Scientist: The target is a bacterial peptidyl-prolyl cis-trans isomerase, with this sequence: MKTVKQGDTIRVHYTGRLEDGTVFDSSENRPPLEFTVGEGEVISGLERGVVGMNIGETKIITIPPELGYGHYMKERIFEMDRKKMPGNFNIDVGLRLQMYRADGMPVMVTVIGISENTLTMDANHPLAGKTLIFETKLVEIV

The starting binder is a nanobody: DVQLQESGGGLVQAGGSLRLSCAASGSFFSFRSVGWWRQAPGKEREFVARIRNSDDVDLADSVKGRFTISIDSAENTLALQMNRLKPEDTAVYYCFAYRRRKYWGQGTQVTVSS

Backbone model:
């Protein structure tokens, strides 16, 4: 029986959930996700989890942060003066926007707190520190 | 297939602002990059801004400091905030996504008058 091996190109359908059940991503209503195992196209926990799957199999793959989007780093949280935001933004908690570091490099940040004069910003990946649970169905080994 | 739909284009005076939005029929998670390109009349399509799945972000030098790319995961919407617009920003703006093939929206016209 043909099973997924390192180097195979495969197509999967998936639903990705956080531990609290919140869906953060899904292939529902889209073509299956296609990737080659071992090429770094997806997070390493998913790459590892699909090895050995048979076509048509559905597997629950639980991915700890170190095999997902990394650990949450509190030092990537910072506050900024609300006046320093570019005008014309509707600022709500959960907004992700590009900003500039002191060295001029652009970075993505998430607004995680709003007060009268300050914003609390988070430069972590939105899924950093999260355990990810992928319900994954192998559709095809290409 | 992935469908991308832009909105928010229009006519604006130089120095003004516009906000473009792009809705996708699926999650942006599955792409190596998403972003914006533009094409002025008689010119090649050119890069404007992109967010990679690693959360790395790049902008073209011509728009740095004036344009800001953002994403609302709850709405699954990619946005481009364009401030201090110049006539040379006049172009059709395309939402773009890439994994193993390129996906393009239909484009939205931005016209900046002097």
């Amino acid at each position: 029986m043909k099973t997924v091996k390192q180097g195979d190109t495969i197509r999967v359908h998936y639903t990705g959930r956080l531990e609290d059940g919140t869906v953060f991503d899904s292939s529902e209503n889209r073509p299956p996700l296609e990737f080659t195992v071992g090429e770094g196209e997806v997070i390493s926990g998913l790459e590892r989890g699909v090895v050995g799957m048979n076509i048509g199999e559905t597997k629950i793959i639980t991915i700890p942060p170190e095999l997902g989007y990394g650990h949450y780093m509190k030092e990537r949280i910072f506050e900024m003066d609300r006046k320093k935001m570019p005008g014309n933004f509707n600022i709500d908690v959960g907004l992700r926007l590009q900003m500039y570091r002191a060295d001029g490099m652009p970075v993505m940040v998430t607004v995680i707190g709003i007060s009268e004069n300050t914003l609390t910003m988070d430069a972590n990946h939105p899924l950093a520190g999260k355990t990810l649970i992928f319900e994954t169905k192998l559709v095809e080994i290409v | 297939d992935v469908q991308l739909q832009e909105s928010g284009g229009g006519l604006v005076q130089a120095g003004g602002s516009l906000r473009l939005s792009c809705a996708a029929s699926g999650s942006f998670f599955s792409f190596r990059s998403v972003g914006w390109w533009r094409q002025a009349p008689g010119k090649e399509r050119e890069f404007v801004a992109r967010i990679r799945n690693s959360d790395d972000v790049d902008l073209a030098d011509s728009v740095k400091g004036r344009f800001t790319i953002s994403i609302d995961s709850a709405e699954n919407t990619l946005a481009l905030q364009m401030n201090r617009l110049k006539p040379e920003d006049t172009a059709v703006y395309y939402c773009f996504a890439y994994r193993r093939r390129k996906y393009w929206g239909q484009g939205t016209q931005v016209t900046v008058s002097s």

What is the site like?

Colleague: It mixes aromatic and aliphatic target residues, such as Y14, F24, L33, V42 and M108, with charged ones, such as D25, E34, E41 and R96, mostly on strands and loops. All structures and binding effects here come from computed models of the complex, not from measurements. Numbering is sequential along each chain rather than by an antibody scheme.

Scientist: Round one is D55S, in the binder's CDR2. What does the aspartate touch, and what happens?

Colleague: The starting design has no reliable placement on the target, so its contacts are unknown. Predicted affinity falls with serine. The variant can't be placed either, which leaves no structural explanation.

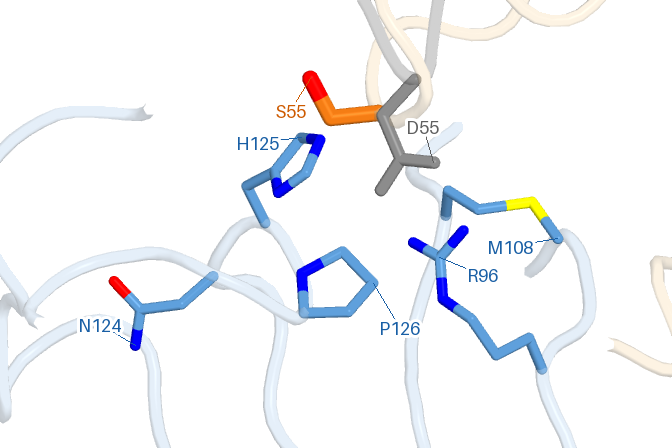
Binder mutation D55S, with the old side chain gray, the new one orange, and target residues including R96, M108 and H125 blue. In every panel, a dashed line is a polar contact in that particular model; some don't hold up in repeat predictions, and the text doesn't count them.

Scientist: Round two pairs S27I with F31R, both in CDR1.

Colleague: Neither old residue has known partners. The pair is expected to reduce affinity. The binding mode stays uncertain, and the two effects can't be separated.

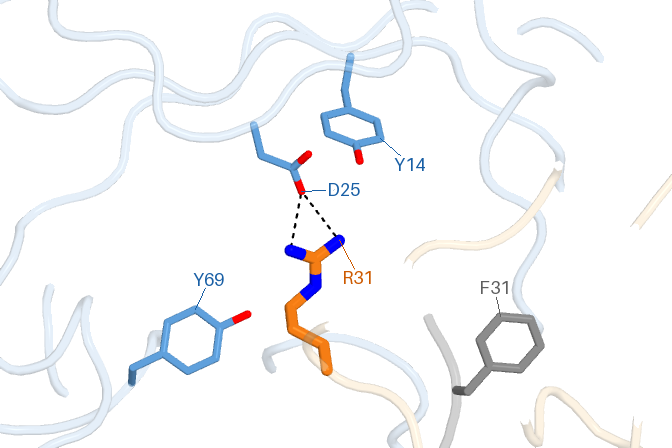
F31R near target Y14, D25 and Y69, with the old binder laid onto the new pose.

Scientist: What about D55T in round three?

Colleague: Replacing the same aspartate is predicted to destabilize the complex, again without a dependable pose. Trading its charge for a small hydroxyl side chain doesn't seem to help.

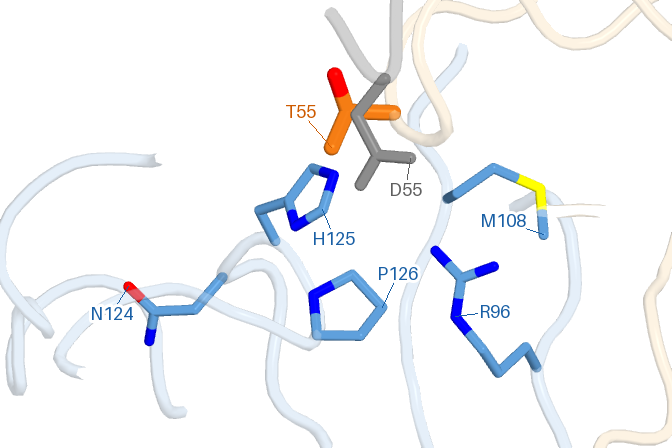
D55T beside target R96, M108 and H125.

Scientist: Round four combines S27Y and S30D in CDR1 with L59S in CDR2.

Colleague: The original contacts are unknown here too. Predicted affinity falls, and the geometry is too uncertain to say why. The starting design remains the parent, the best so far on which each round builds.

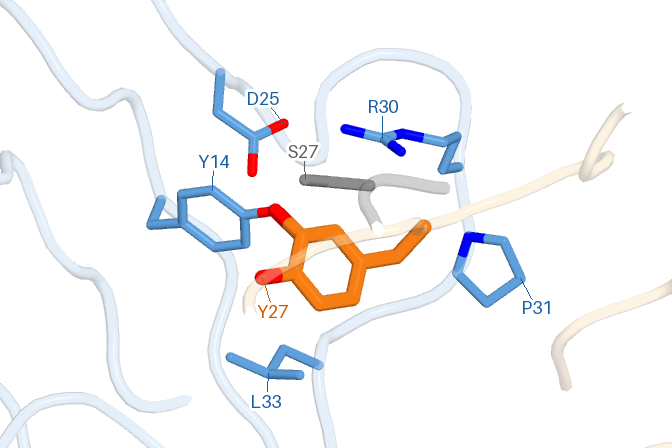
S27Y near target Y14, D25 and R30, with the old binder superposed on the new pose.

Scientist: Round five brings F29L and S30F in CDR1, plus D55L in CDR2.

Colleague: None of the old residues has assignable contacts. Together these mutations are expected to enhance affinity, and the variant becomes the parent. It has a defined pose: binder L29 rests on target P126 and L127, and binder F30 meets target F24, D25, Y69 and L127. Binder L55 lies against target H125 and forms a backbone-to-backbone hydrogen bond with target M108. New hydrophobic contact probably helps, though this round can't credit any one mutation.

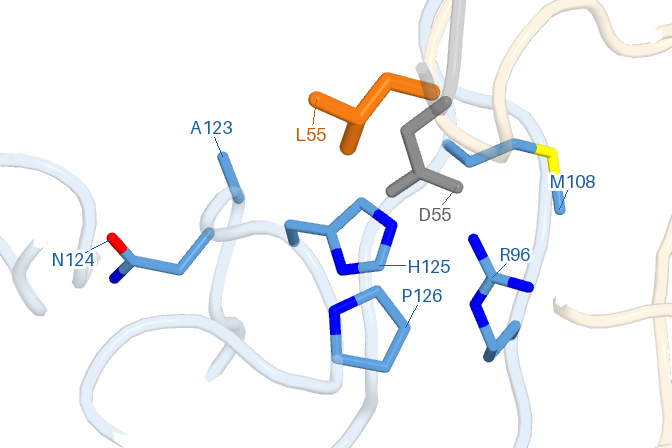
D55L among target R96, M108, H125 and P126.

Scientist: Round six puts S27L into that parent.

Colleague: Binder S27 has no consistent partner at this stage. Predicted affinity falls sharply with leucine, and the pose becomes uncertain again. No lost serine contact explains it, though this part of CDR1 may tolerate bulk poorly. Serine stays.

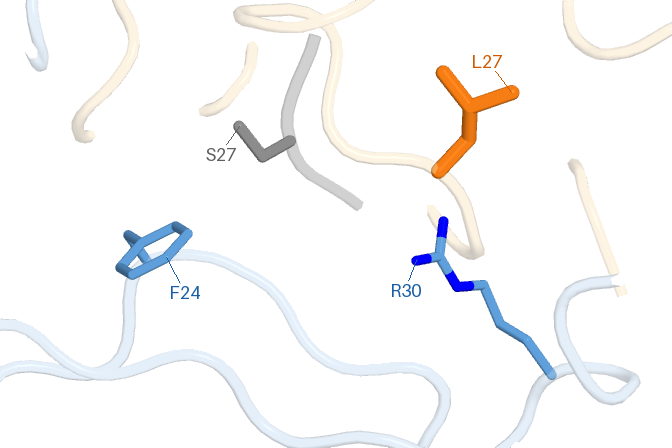
S27L near target F24 and R30, with the variant laid onto the parent's pose.

Scientist: Round seven is V34I, at the end of CDR1.

Colleague: The valine makes no lasting contact with the target. The mutation is predicted to stabilize the complex greatly, and it is carried forward. Isoleucine makes no lasting contact either, but the interface shifts. Binder S27 gains a hydrogen bond to target D25, and binder L29 settles against target F24 and D25. Binder F30 leaves target D25 and now sits among target Y14, L33, V42 and F134. Binder S54 and L59 lose their packing on target H125 and Q98, respectively. The effect looks indirect: the slightly larger side chain may change how the nanobody supports CDR1.

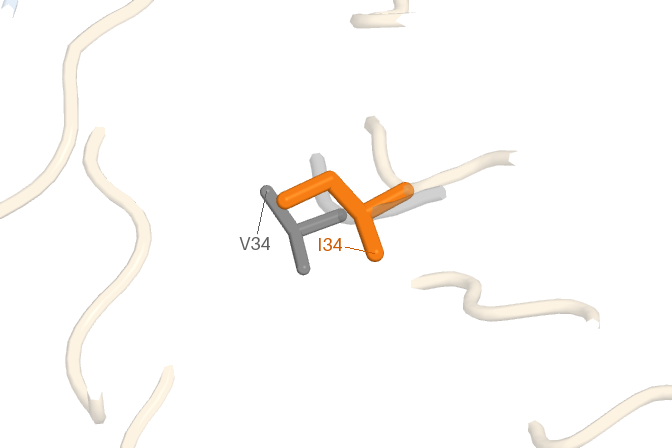
V34I in the binder, with no target residue close enough to draw.

Scientist: How does L55S fare in round eight?

Colleague: The leucine touches target H125 and bonds through its backbone to target M108. Serine is expected to reduce affinity, so the parent stands. It only grazes M108, and binder L59 shifts from target Y100 to Q98. Serine could make the same backbone bond in principle, so leucine's packing probably holds the backbone where that bond can form.

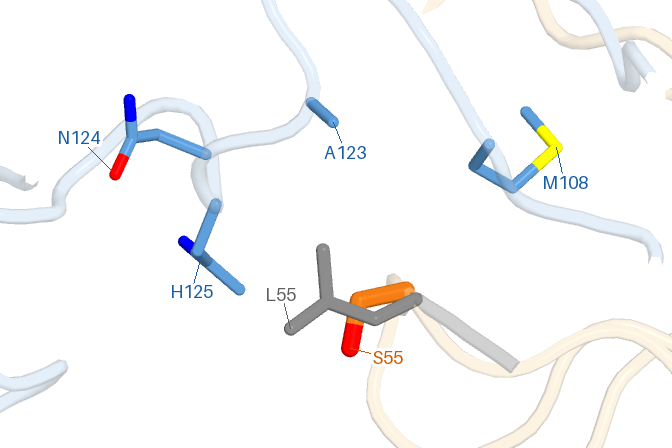
L55S beside target M108, A123, N124 and H125.

Scientist: Round nine joins F30L in CDR1 with S54H in CDR2.

Colleague: Binder F30 occupies the hydrophobic cluster of target Y14, L33, V42 and F134, while binder S54 has a backbone hydrogen bond to target R96. Predicted affinity falls steeply, and neither mutation is kept. Binder L30 reaches only target Y14 and D25. Nearby, binder S27 loses its bond to target D25, and binder L29 comes off target D25 and Y69. Binder H54 keeps the backbone bond and adds packing and a hydrogen bond with target H125, and binder E75 gains a salt bridge to target R96. The CDR1 losses seem to outweigh those gains, perhaps because leucine can't fill the ring's space, but neither mutation is tested alone.

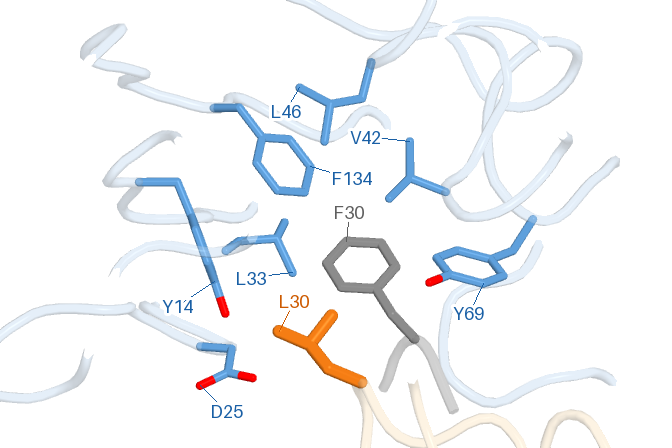
F30L with target Y14, D25, L33, V42 and F134.

Scientist: And L29R in round ten?

Colleague: Binder L29 lies against target F24, D25 and Y69. Arginine is predicted to destabilize the complex, so leucine stays. The arginine still touches target F24 and D25, adding a hydrogen bond to the F24 backbone and a salt bridge with D25, but it loses target Y69. Elsewhere, binder E75 pairs with target R96, and binder L59 moves from target Y100 to Q98. The new polar bonds may not repay the cost of stripping water from a charge beside aromatic rings.

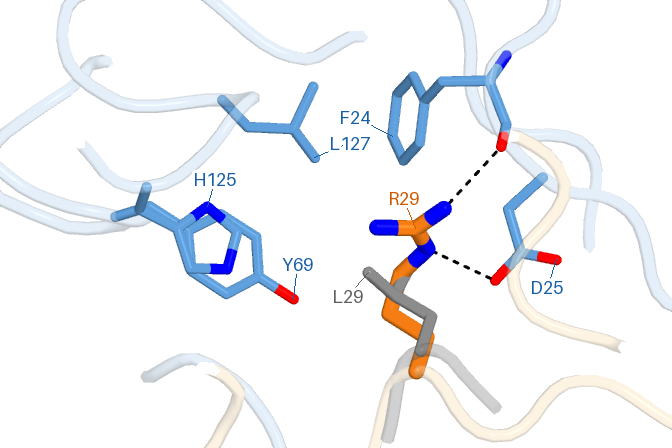
L29R beside target F24, D25 and Y69.

Scientist: Round eleven is S27W.

Colleague: In this parent the serine hydrogen-bonds to target D25. Tryptophan is expected to reduce affinity substantially and is dropped. It merely brushes target D25 and R30, and the bond is gone. Along with S27L, that suggests the position needs a small residue.

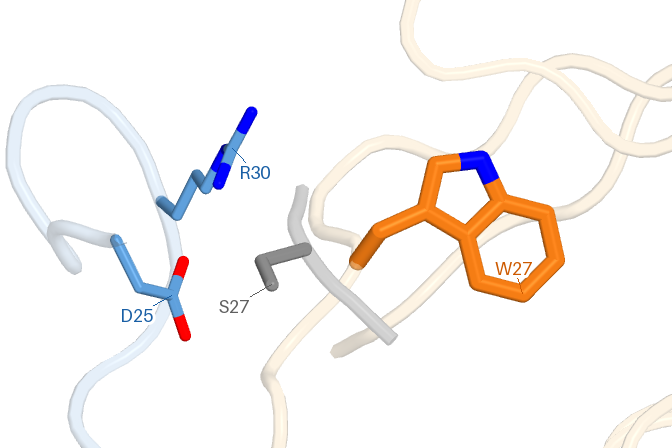
S27W next to target D25 and R30.

Scientist: Round twelve changes each CDR, with F30S, L55G and R100G.

Colleague: Binder F30 sits in the hydrophobic cluster, and binder L55 engages target M108 and H125. Binder R100, in CDR3, lies along target E34, F35 and E41, forming salt bridges with both glutamates. Predicted affinity falls a long way, and the parent is retained. The variant has no trustworthy pose. Removing an aromatic ring, an aliphatic side chain and a positive charge plausibly weakens separate anchors, though their shares are unknown.

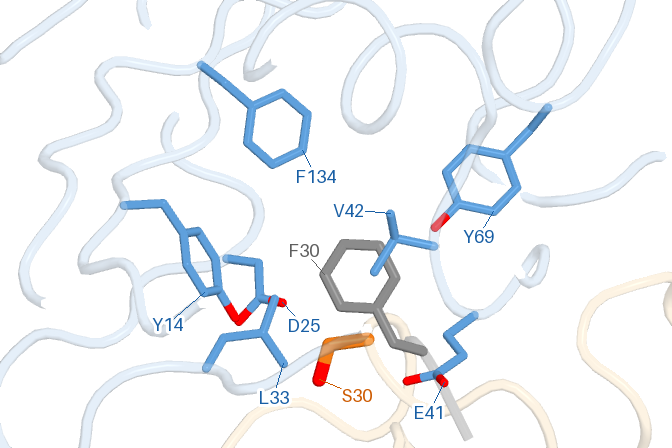
F30S with target Y14, L33, V42 and F134.

Scientist: Round thirteen has F30W, V57H and R100K.

Colleague: Binder F30 and R100 start with those same contacts, and binder V57, in CDR2, nestles against target Q98, P106, V107 and M108. The set is predicted to destabilize the complex severely and is discarded. No reliable placement remains to explain it. Tryptophan may be too large, histidine too polar, or lysine less able to span the glutamates, but these can't be told apart.

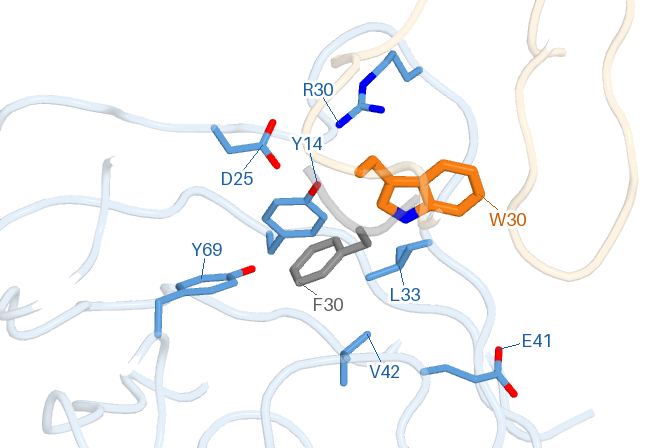
F30W near target Y14, L33 and V42, with the variant superposed on the parent's pose.

Scientist: Round fourteen pairs S27T and L29V in CDR1.

Colleague: The serine bonds to target D25, and the leucine touches target F24, D25 and Y69. These mutations are expected to reduce affinity greatly, leaving the parent unchanged. Binder T27 only skims target F24 and D25, and binder V29 has no consistent partner. Binder F30 slides from target Y14, L33 and V42 toward F24 and D25, although binder V57 gains a backbone hydrogen bond with target P106. Both new side chains branch next to the backbone, which may distort the loop and unseat the phenylalanine.

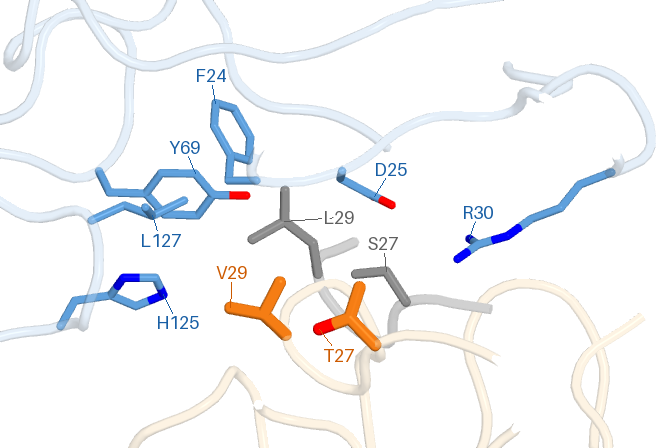
S27T and L29V near target F24, D25, R30 and Y69.

Scientist: Round fifteen combines F31L in CDR1 with N53R in CDR2.

Colleague: Binder F31 has no persistent target contact, and binder N53 only brushes target H125. Predicted affinity rises, making this the new parent. Binder L31 also lacks a steady partner, while binder R53 hydrogen-bonds to the backbone of target G40. Binder L55 adds packing on target M108, and binder V57 gains a backbone bond with target P106. Binder I69 loses a hydrogen bond to target Q98, though the two are still linked backbone to backbone. Arginine's reach and charge plausibly suit a target loop carrying E39 and E41, but F31L could contribute indirectly.

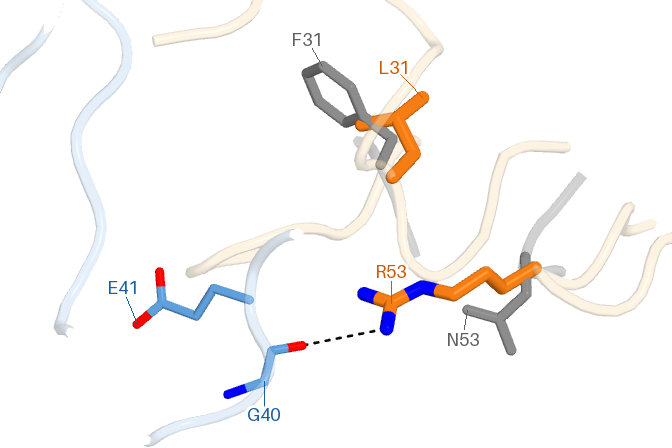
N53R and F31L, with target G40 and E41.

Scientist: Which design is best overall?

Colleague: That last parent, which carries F29L, S30F, F31L, V34I, N53R and D55L. Its predicted affinity is far above the starting design's, and its interface is modelled with confidence. Its sequence is: DVQLQESGGGLVQAGGSLRLSCAASGSFLFLRSIGWWRQAPGKEREFVARIRRSLDVDLADSVKGRFTISIDSAENTLALQMNRLKPEDTAVYYCFAYRRRKYWGQGTQVTVSS

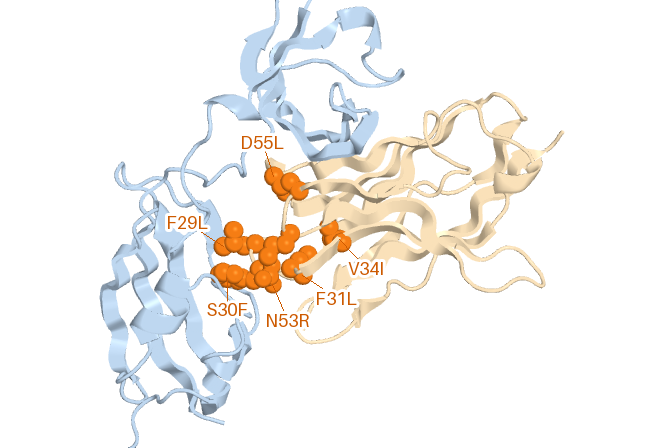
The whole final complex, with the target pale blue, the binder pale orange, and side chains that differ from the start as orange spheres.

Scientist: So what does this target want from a binder?

Colleague: The predictions favor a precisely seated CDR1. That means a small serine at binder position 27 bonding to target D25, leucine at 29 against target F24 and Y69, and phenylalanine at 30 among target Y14, L33, V42, L46 and F134. Isoleucine at binder position 34 appears to support this indirectly.

In CDR2, they favor aliphatic residues at 55 and 57, with backbone bonds to the target strand from P106 to M108, and arginine at 53, tested only alongside leucine at 31. In CDR3, binder R99 and R100 supply positive charge for the acidic patch at target E34 and E41. The binder's framework from T68 to I71 also lies along target R96 to Q98, though no round tests it.

The predictions argue against bulk at binder position 27, arginine at 29 and small polar residues at 55. Replacing binder F30, V57 or R100 also looks risky, although that evidence comes only from combined mutations. Above all, they favor preserving the hydrophobic fit over adding polar bonds at its expense.